Binder design against a YopX family protein

A tyrosine in a loop of the target, a bacterial YopX family protein, was the landmark of this site: side chains from two helices of the starting design, a 93-residue minibinder, gathered around it.

Target sequence: MTREIKFRGKRVDTGEWVFGYFAYISDGTTEHKKIPVIFTGDTGYNLYEELVIKRFEVIPETVGQYTGLKDKNGKEIYERDILRLKCVLLNDLGQSNAYYRYEVIEWYQSPYNIGWRIRNGSLTMMIKPSALKTMKAEVFGNIHDNPELLKEIK

Starting binder sequence: SKQKRKDLKEVLAIARFGVFSIANGQPEKDNVELLYNNVKDNPAFTKEEKELAKKIYDIVMAKDDTEELTKKEKKELLKLLFKLIRSIKKQLQ

Here is the predicted structure of the unmutated complex.
Amino acid sequence: MTREIKFRGKRVDTGEWVFGYFAYISDGTTEHKKIPVIFTGDTGYNLYEELVIKRFEVIPETVGQYTGLKDKNGKEIYERDILRLKCVLLNDLGQSNAYYRYEVIEWYQSPYNIGWRIRNGSLTMMIKPSALKTMKAEVFGNIHDNPELLKEIK
Amino acid sequence: SKQKRKDLKEVLAIARFGVFSIANGQPEKDNVELLYNNVKDNPAFTKEEKELAKKIYDIVMAKDDTEELTKKEKKELLKLLFKLIRSIKKQLQ
Repeated sequence: MTREIKFRGKRVDTGEWVFGYFAYISDGTTEHKKIPVIFTGDTGYNLYEELVIKRFEVIPETVGQYTGLKDKNGKEIYERDILRLKCVLLNDLGQSNAYYRYEVIEWYQSPYNIGWRIRNGSLTMMIKPSALKTMKAEVFGNIHDNPELLKEIK
Repeated sequence: SKQKRKDLKEVLAIARFGVFSIANGQPEKDNVELLYNNVKDNPAFTKEEKELAKKIYDIVMAKDDTEELTKKEKKELLKLLFKLIRSIKKQLQ
């Protein structure tokens, strides 16, 4: 089964999230400026009562892809979601403790890895289904709605 | 020297993140490559520390891109990482 390809973005006019098929399209000017839109798959009518395919201009920095991953509650994880992770910490004596971390999930590509990661500075941990399960990953927000959670990321 | 201490602290942090990655998932080739490259030609590290970094590198880099380390392999890798961490901490005393 192939991964569902879909995106989210905040509408420039309302600030509300919209979900669907992402594209850059012409703004219709002679400068041929490209604007980011999300098509929901629905139809509607314009001011001239012509049938049109609904599209919404979105704020570019809010655009994020569905990762193809789900959290422990089955919630779909999108690019730049903030995950709460229950992590095992091993100290220098081999003693284990558990604690919660908040981490931003983001796209990463290197010679060895392509996919979704969390990071600590230049260091990377790729987010795989087994790691999500082990760490009981749960979507707690995203960087756009929940900037306060960014202070918990260390 | 000040640079020597900085290099030791940086590698210590990389090694500690290696422990974290194994405890919560799998080691990462990007991180292990960084670890080894910071150690292999650096006079700040002892022969033993360079050998430990090489062993860690060889174990992780030998895996196919689709392979995950077994529980036994994770234990061996953790043993090597803790040895490296302890050796570097001794240098920093």

All structures here were computed models, and every binding outcome was predicted from them rather than measured.

That tyrosine, target Y112, met binder K29, D30, E33 and M61. The binder's first helix lay across target strands bearing C87 to L90 and L123 to M125, and its fourth helix reached target L90 and D92. Each candidate was made from the best design so far, called the parent sequence, and compared with it.

With the binder replacements E28K, E33K and F82Y, predicted binding came out far weaker than for the parent sequence. Binder E28, in the loop after the first helix, had hydrogen-bonded to the backbone of target M126, binder E33 had bonded to target Y112, and binder F82 had rested against target N91 and D92. The candidate could not be placed reliably on the target. Lysine cannot accept hydrogen bonds as glutamate does, which may have mattered, but the replacements were not separated.

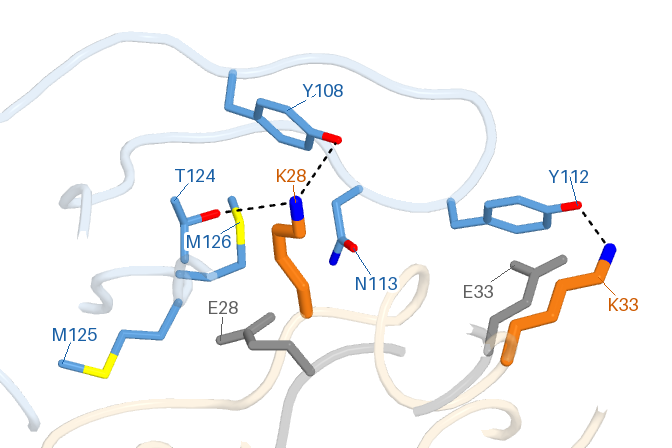
Binder E28K and E33K near target Y112, N113 and M126, with old side chains in gray, new ones in orange and target residues in blue. Here and below, any dashes link polar atoms that lie close in one sampled model; only those that persist from model to model count as bonds in the text.

Incorporating A13P in the binder's first helix was predicted to boost affinity, and this candidate became the parent sequence. Proline, like alanine, only grazed target L123. Elsewhere, binder F82 traded target N91 for G94, while binder F20 and N24 lost touch with target M125 and M135, respectively. These contacts did not explain the gain.

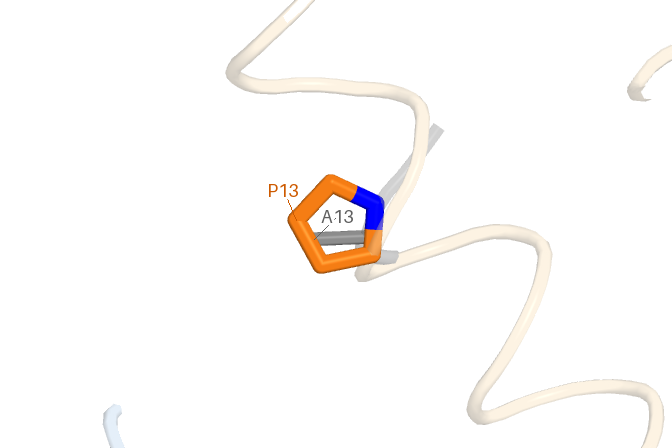
Binder A13P, with no target residue close enough to be drawn.

The F17L candidate's modelled engagement with the target faded. Binder F17, in the first helix, had spread its ring over target N120, L123, T124 and M125, whereas leucine reached only L123 and T124. Nearby binder residues picked up contacts with target L123 and M125, but apparently could not make up for the broad aromatic face.

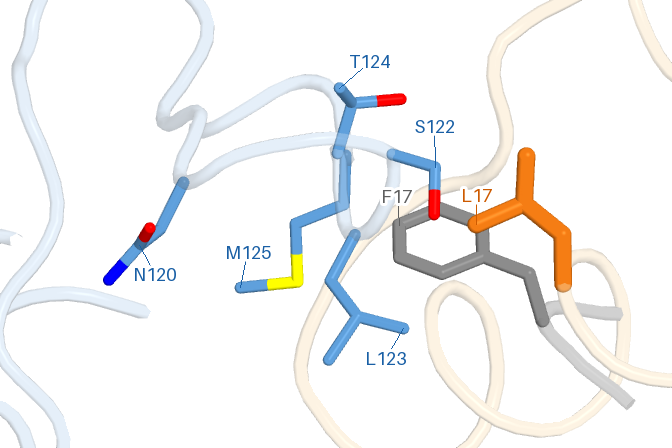
Binder F17L beside target N120, L123, T124 and M125.

With E28V, computed binding came out far weaker. In the parent sequence, binder E28 lay along target M125 and M126 and hydrogen-bonded to both N113 and the M126 backbone. Valine's short, nonpolar side chain can make neither bond, a plausible reason why no dependable binding arrangement emerged.

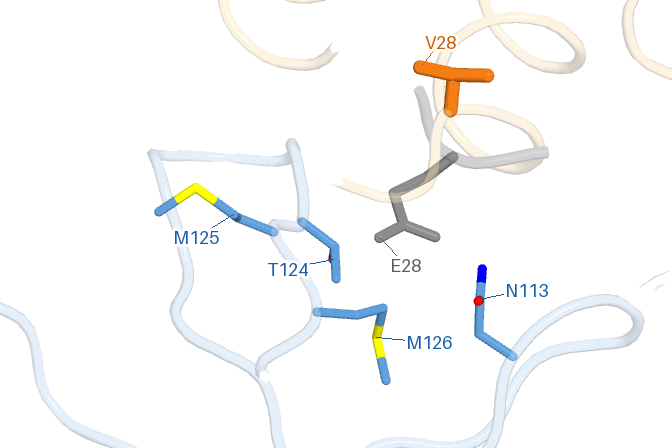
Binder E28V beside target N113, T124, M125 and M126.

Incorporating R16P, V19S and F82L was predicted to reduce affinity sharply. Binder R16 had formed a salt bridge with target D92, binder V19 had covered target L90, and binder F82 had touched target D92 and G94. The new complex was too uncertain to read. Lost charge, reduced hydrophobic surface and a proline within the first helix could each have contributed.

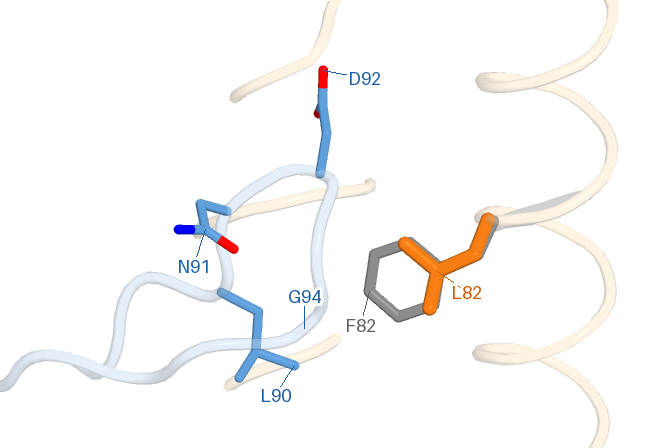
Binder F82L near target L90, N91, D92 and G94, with the candidate laid onto the earlier design's pose.

The E28S candidate's engagement was expected to weaken. Serine in the binder loop only brushed target N113 and T124, giving up glutamate's hydrogen bonds and its packing against target M125 and M126. The setback was smaller than with valine, suggesting that a small polar group was easier to accommodate but too short to do glutamate's work.

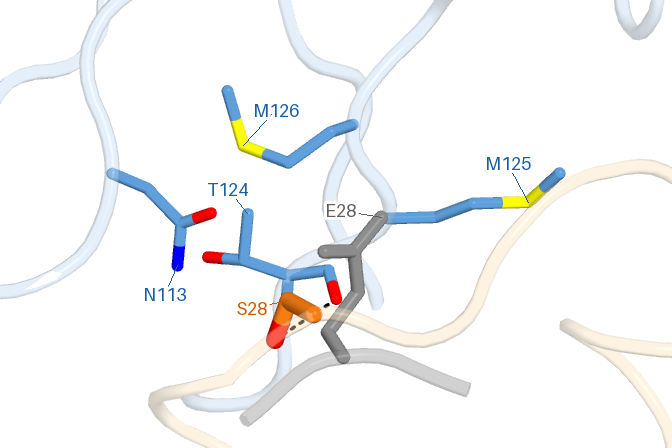
Binder E28S with target N113 and T124 to M126.

With I14W, E28F and F82Q, predicted binding came out far below that of the parent sequence. Binder I14 had leaned on target L123, and binder F82 on target D92 and G94, but the model gave no trustworthy placement for their successors. A ring at binder position 28 could not keep glutamate's hydrogen bonds, although the other replacements may have shared the blame.

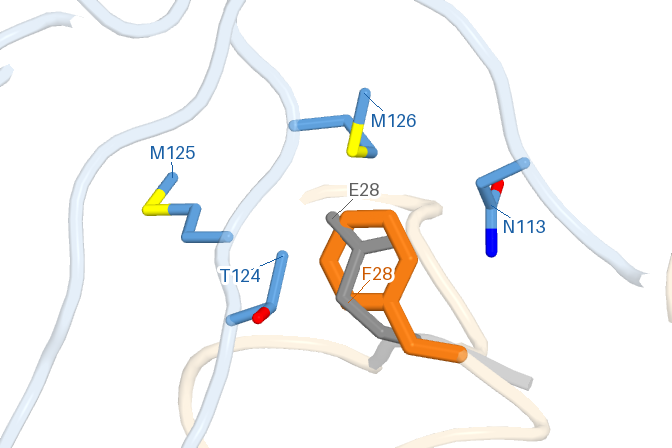
Binder E28F near target N113, M125 and M126.

Incorporating R16P alone greatly reduced predicted affinity. The salt bridge to target D92 vanished, and the binder shifted so that the proline met target L89. Binder F17, V19 and F20 came away from target T124, L90 and C87, respectively. Proline lacks both arginine's charge and the backbone hydrogen that a helix uses for bonding, so either loss might have unseated the first helix.

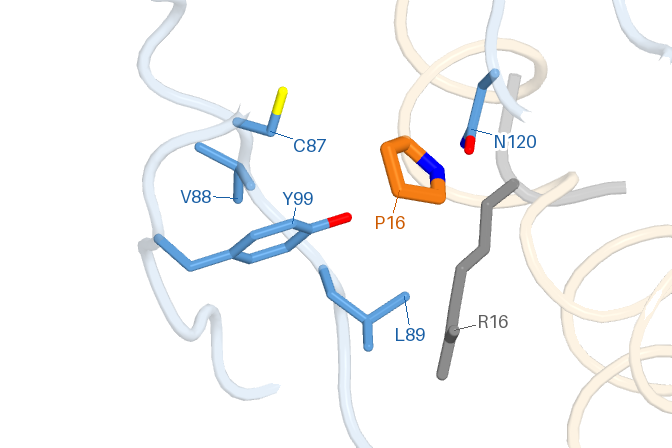
Binder R16P near target C87, V88 and L89, with the old binder laid onto the new pose.

For the candidate carrying P13F, V19F and F82Y, modelled engagement fell steeply. Binder F13 reached target N120 and L123, binder F19 stayed on target L90, and binder Y82 lay against target L90 and G94 instead of D92 and G94. Meanwhile binder F17, F20 and A23 lost target N120, R101 and V88, respectively. The added bulk may have displaced established packing, though no single replacement could be held responsible.

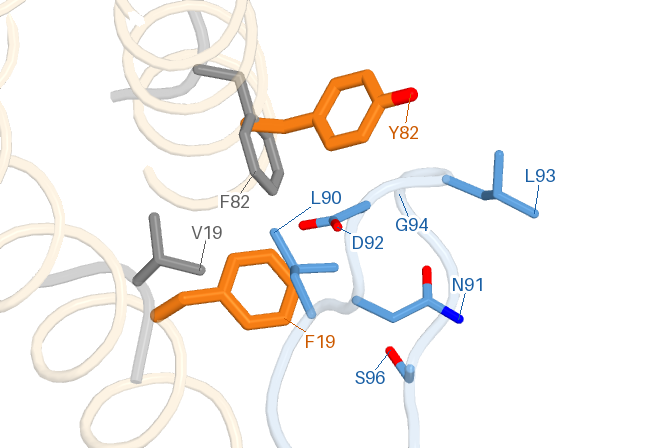
Binder F82Y and V19F around target L90, D92 and G94.

With R16K, A23E and Q93K, computed binding came out weaker. Binder K16 kept a positive charge but not the salt bridge to target D92. Binder E23 touched target L90 but not V88, where alanine had fitted against both, and the binder's terminal residue 93 made no lasting contact in either form. The missing bridge and a charge beside hydrophobic side chains were both plausible causes.

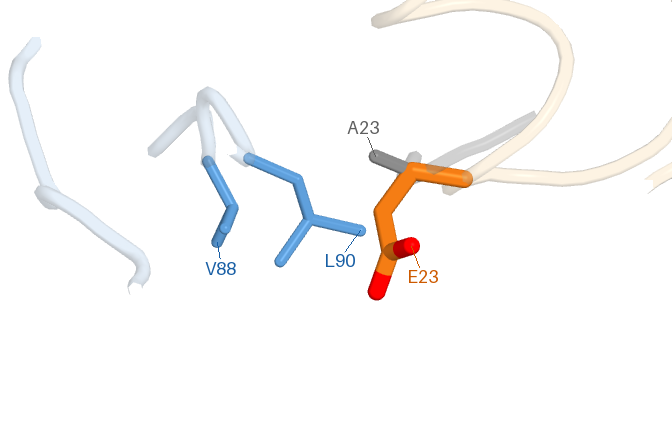
Binder A23E beside target V88 and L90.

Incorporating E33D in the binder's second helix left predicted affinity about the same, and the parent sequence was retained. Aspartate packed against target Y112 and hydrogen-bonded to it just as glutamate had, so the carboxylate seemed to matter more than the length of the side chain.

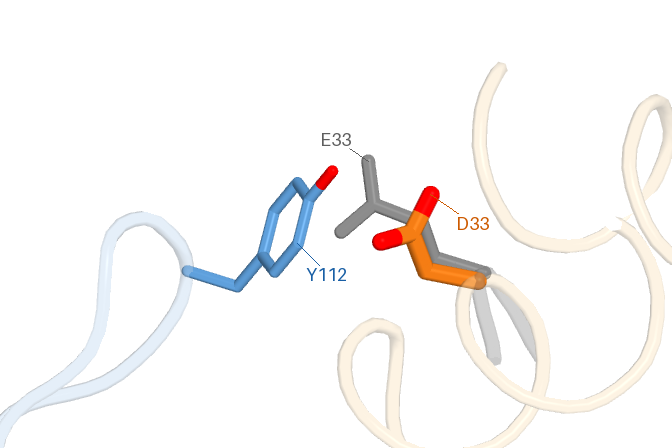
Binder E33D beside target Y112.

The E28L candidate's predicted engagement dropped sharply, and no reliable complex was obtained. Leucine is close to glutamate in size and might seem suited to target M125 and M126, but its side chain offers no hydrogen bond to N113 or the M126 backbone. Hydrophobic bulk appeared to be no substitute for those bonds.

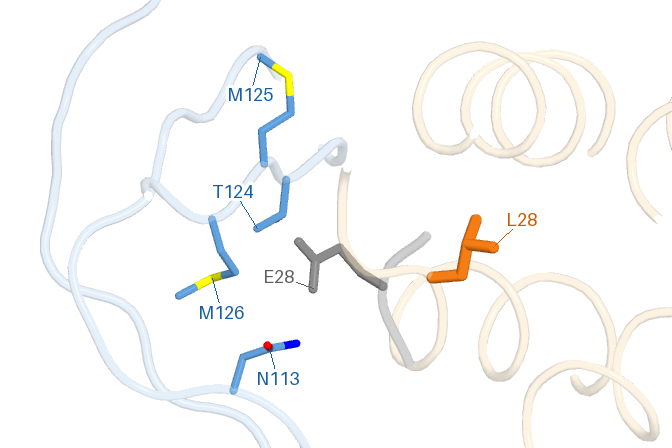
Binder E28L near target N113, T124, M125 and M126.

With F17Y, predicted binding came out stronger, and the replacement joined A13P in the parent sequence. Tyrosine preserved the ring's contacts with target N120, L123, T124 and M125, while binder N24 regained target M135. The hydroxyl may have suited the partly polar surroundings, but it showed no hydrogen bond that would account for the gain.

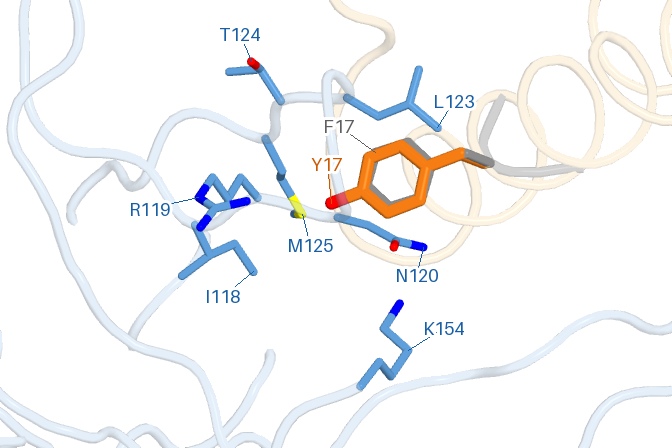
Binder F17Y among target I118, R119, N120, L123, T124 and M125.

Incorporating P13M, I14W and E28N was predicted to cut affinity severely. Neither binder M13 nor W14 held a steady contact, so the packing of binder I14 on target L123 was lost. Binder N28 still bonded to target N113, but took the backbone of T124 in place of M126 and left the methionines. Binder D30 and N31 also lost packing on target Y108 and L123, respectively. The damage could not be assigned to one replacement.

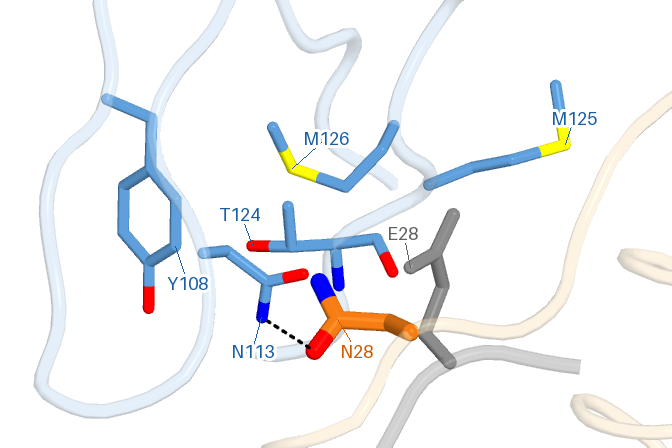
Binder E28N near target Y108, N113, T124 and M126.

The E33F candidate's computed engagement faded greatly. Phenylalanine still lay against target Y112 but could not hydrogen-bond to it. Binder Y17 gained a bond to the target T124 backbone, yet binder E28 lost its bond to target N113, and binder I14 and A23 slipped off target L123 and V88. Given that aspartate was tolerated, position 33 seemed to need a polar partner for the target's tyrosine.

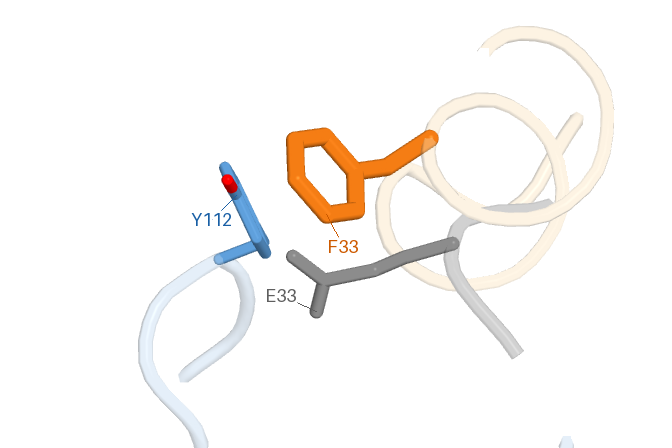
Binder E33F beside target Y112.

With Y17G, predicted binding came out far weaker. Glycine left only glancing contact with target N120 and L123, and binder I14 and N24 lost target L123 and M135, respectively. The loss exceeded that seen with leucine, consistent with a need to cover this strand surface, and glycine may also have loosened the helix.

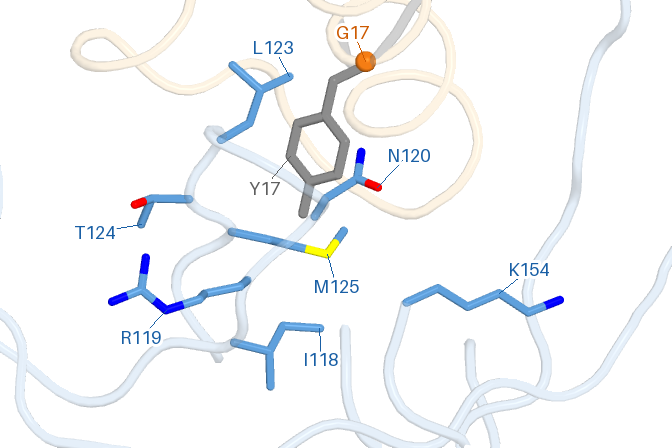
Binder Y17G facing target N120, L123, T124 and M125.

Incorporating E10T, S21N and M61F was predicted to boost affinity, and all three were kept. Binder S21, in the first helix, had scarcely reached target T124, whereas the longer asparagine hydrogen-bonded to its backbone. Binder F61, in the third helix, took over methionine's packing on target Y112. Binder position 10 had no stable contact before or after, and binder N24 lost target C87. The new bond and the pairing of aromatic rings were both reasonable explanations, but neither was tested alone.

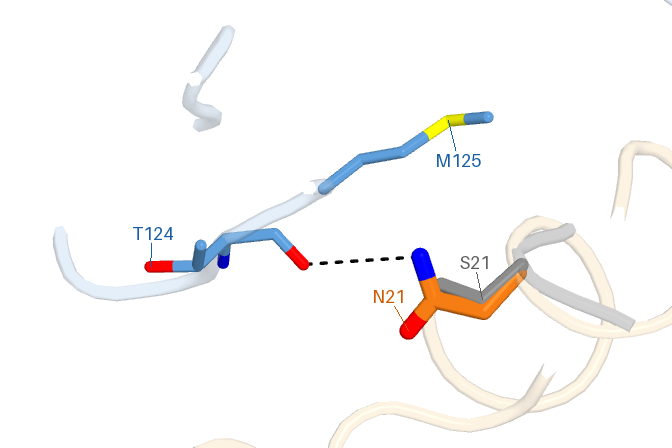
Binder S21N beside target T124 and M125.

That candidate was the best overall. It carried E10T, A13P, F17Y, S21N and M61F, had a confidently modelled interface, and was predicted to bind far better than the starting design.

Final binder sequence: SKQKRKDLKTVLPIARYGVFNIANGQPEKDNVELLYNNVKDNPAFTKEEKELAKKIYDIVFAKDDTEELTKKEKKELLKLLFKLIRSIKKQLQ

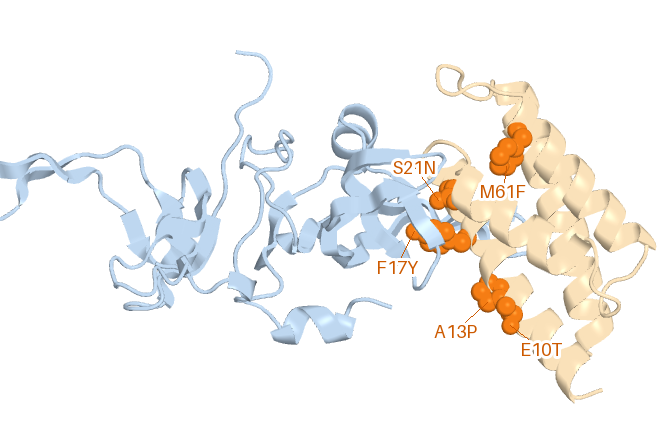
The whole final complex, with the target in pale blue, the binder in pale orange and side chains that differ from the start as orange spheres.

The predictions favored a binder that covered the target's strands and hydrogen-bonded to their backbone. That meant an aromatic ring at binder position 17, preferably tyrosine, over target N120, L123 and T124, and glutamate at binder position 28 to reach target N113 and M126. In the best design, binder N21 and N31 bonded to the backbone of target T124, and binder N24 to that of target V88. Around target Y112, the models favored a carboxylate of either length at binder position 33, alongside binder D30 and F61. Around target V88, L90 and D92, they favored keeping the binder's nonpolar V19, A23 and F82, though these were varied only in combinations, and the salt bridges from binder R16 and K89.

The predictions argued against hydrophobic or shortened side chains at binder position 28, removing the ring at 17, and giving up the hydrogen bond at 33. Proline depended on its place in the binder's first helix: it was favored at 13, on the fringe of the interface, and strongly disfavored at 16.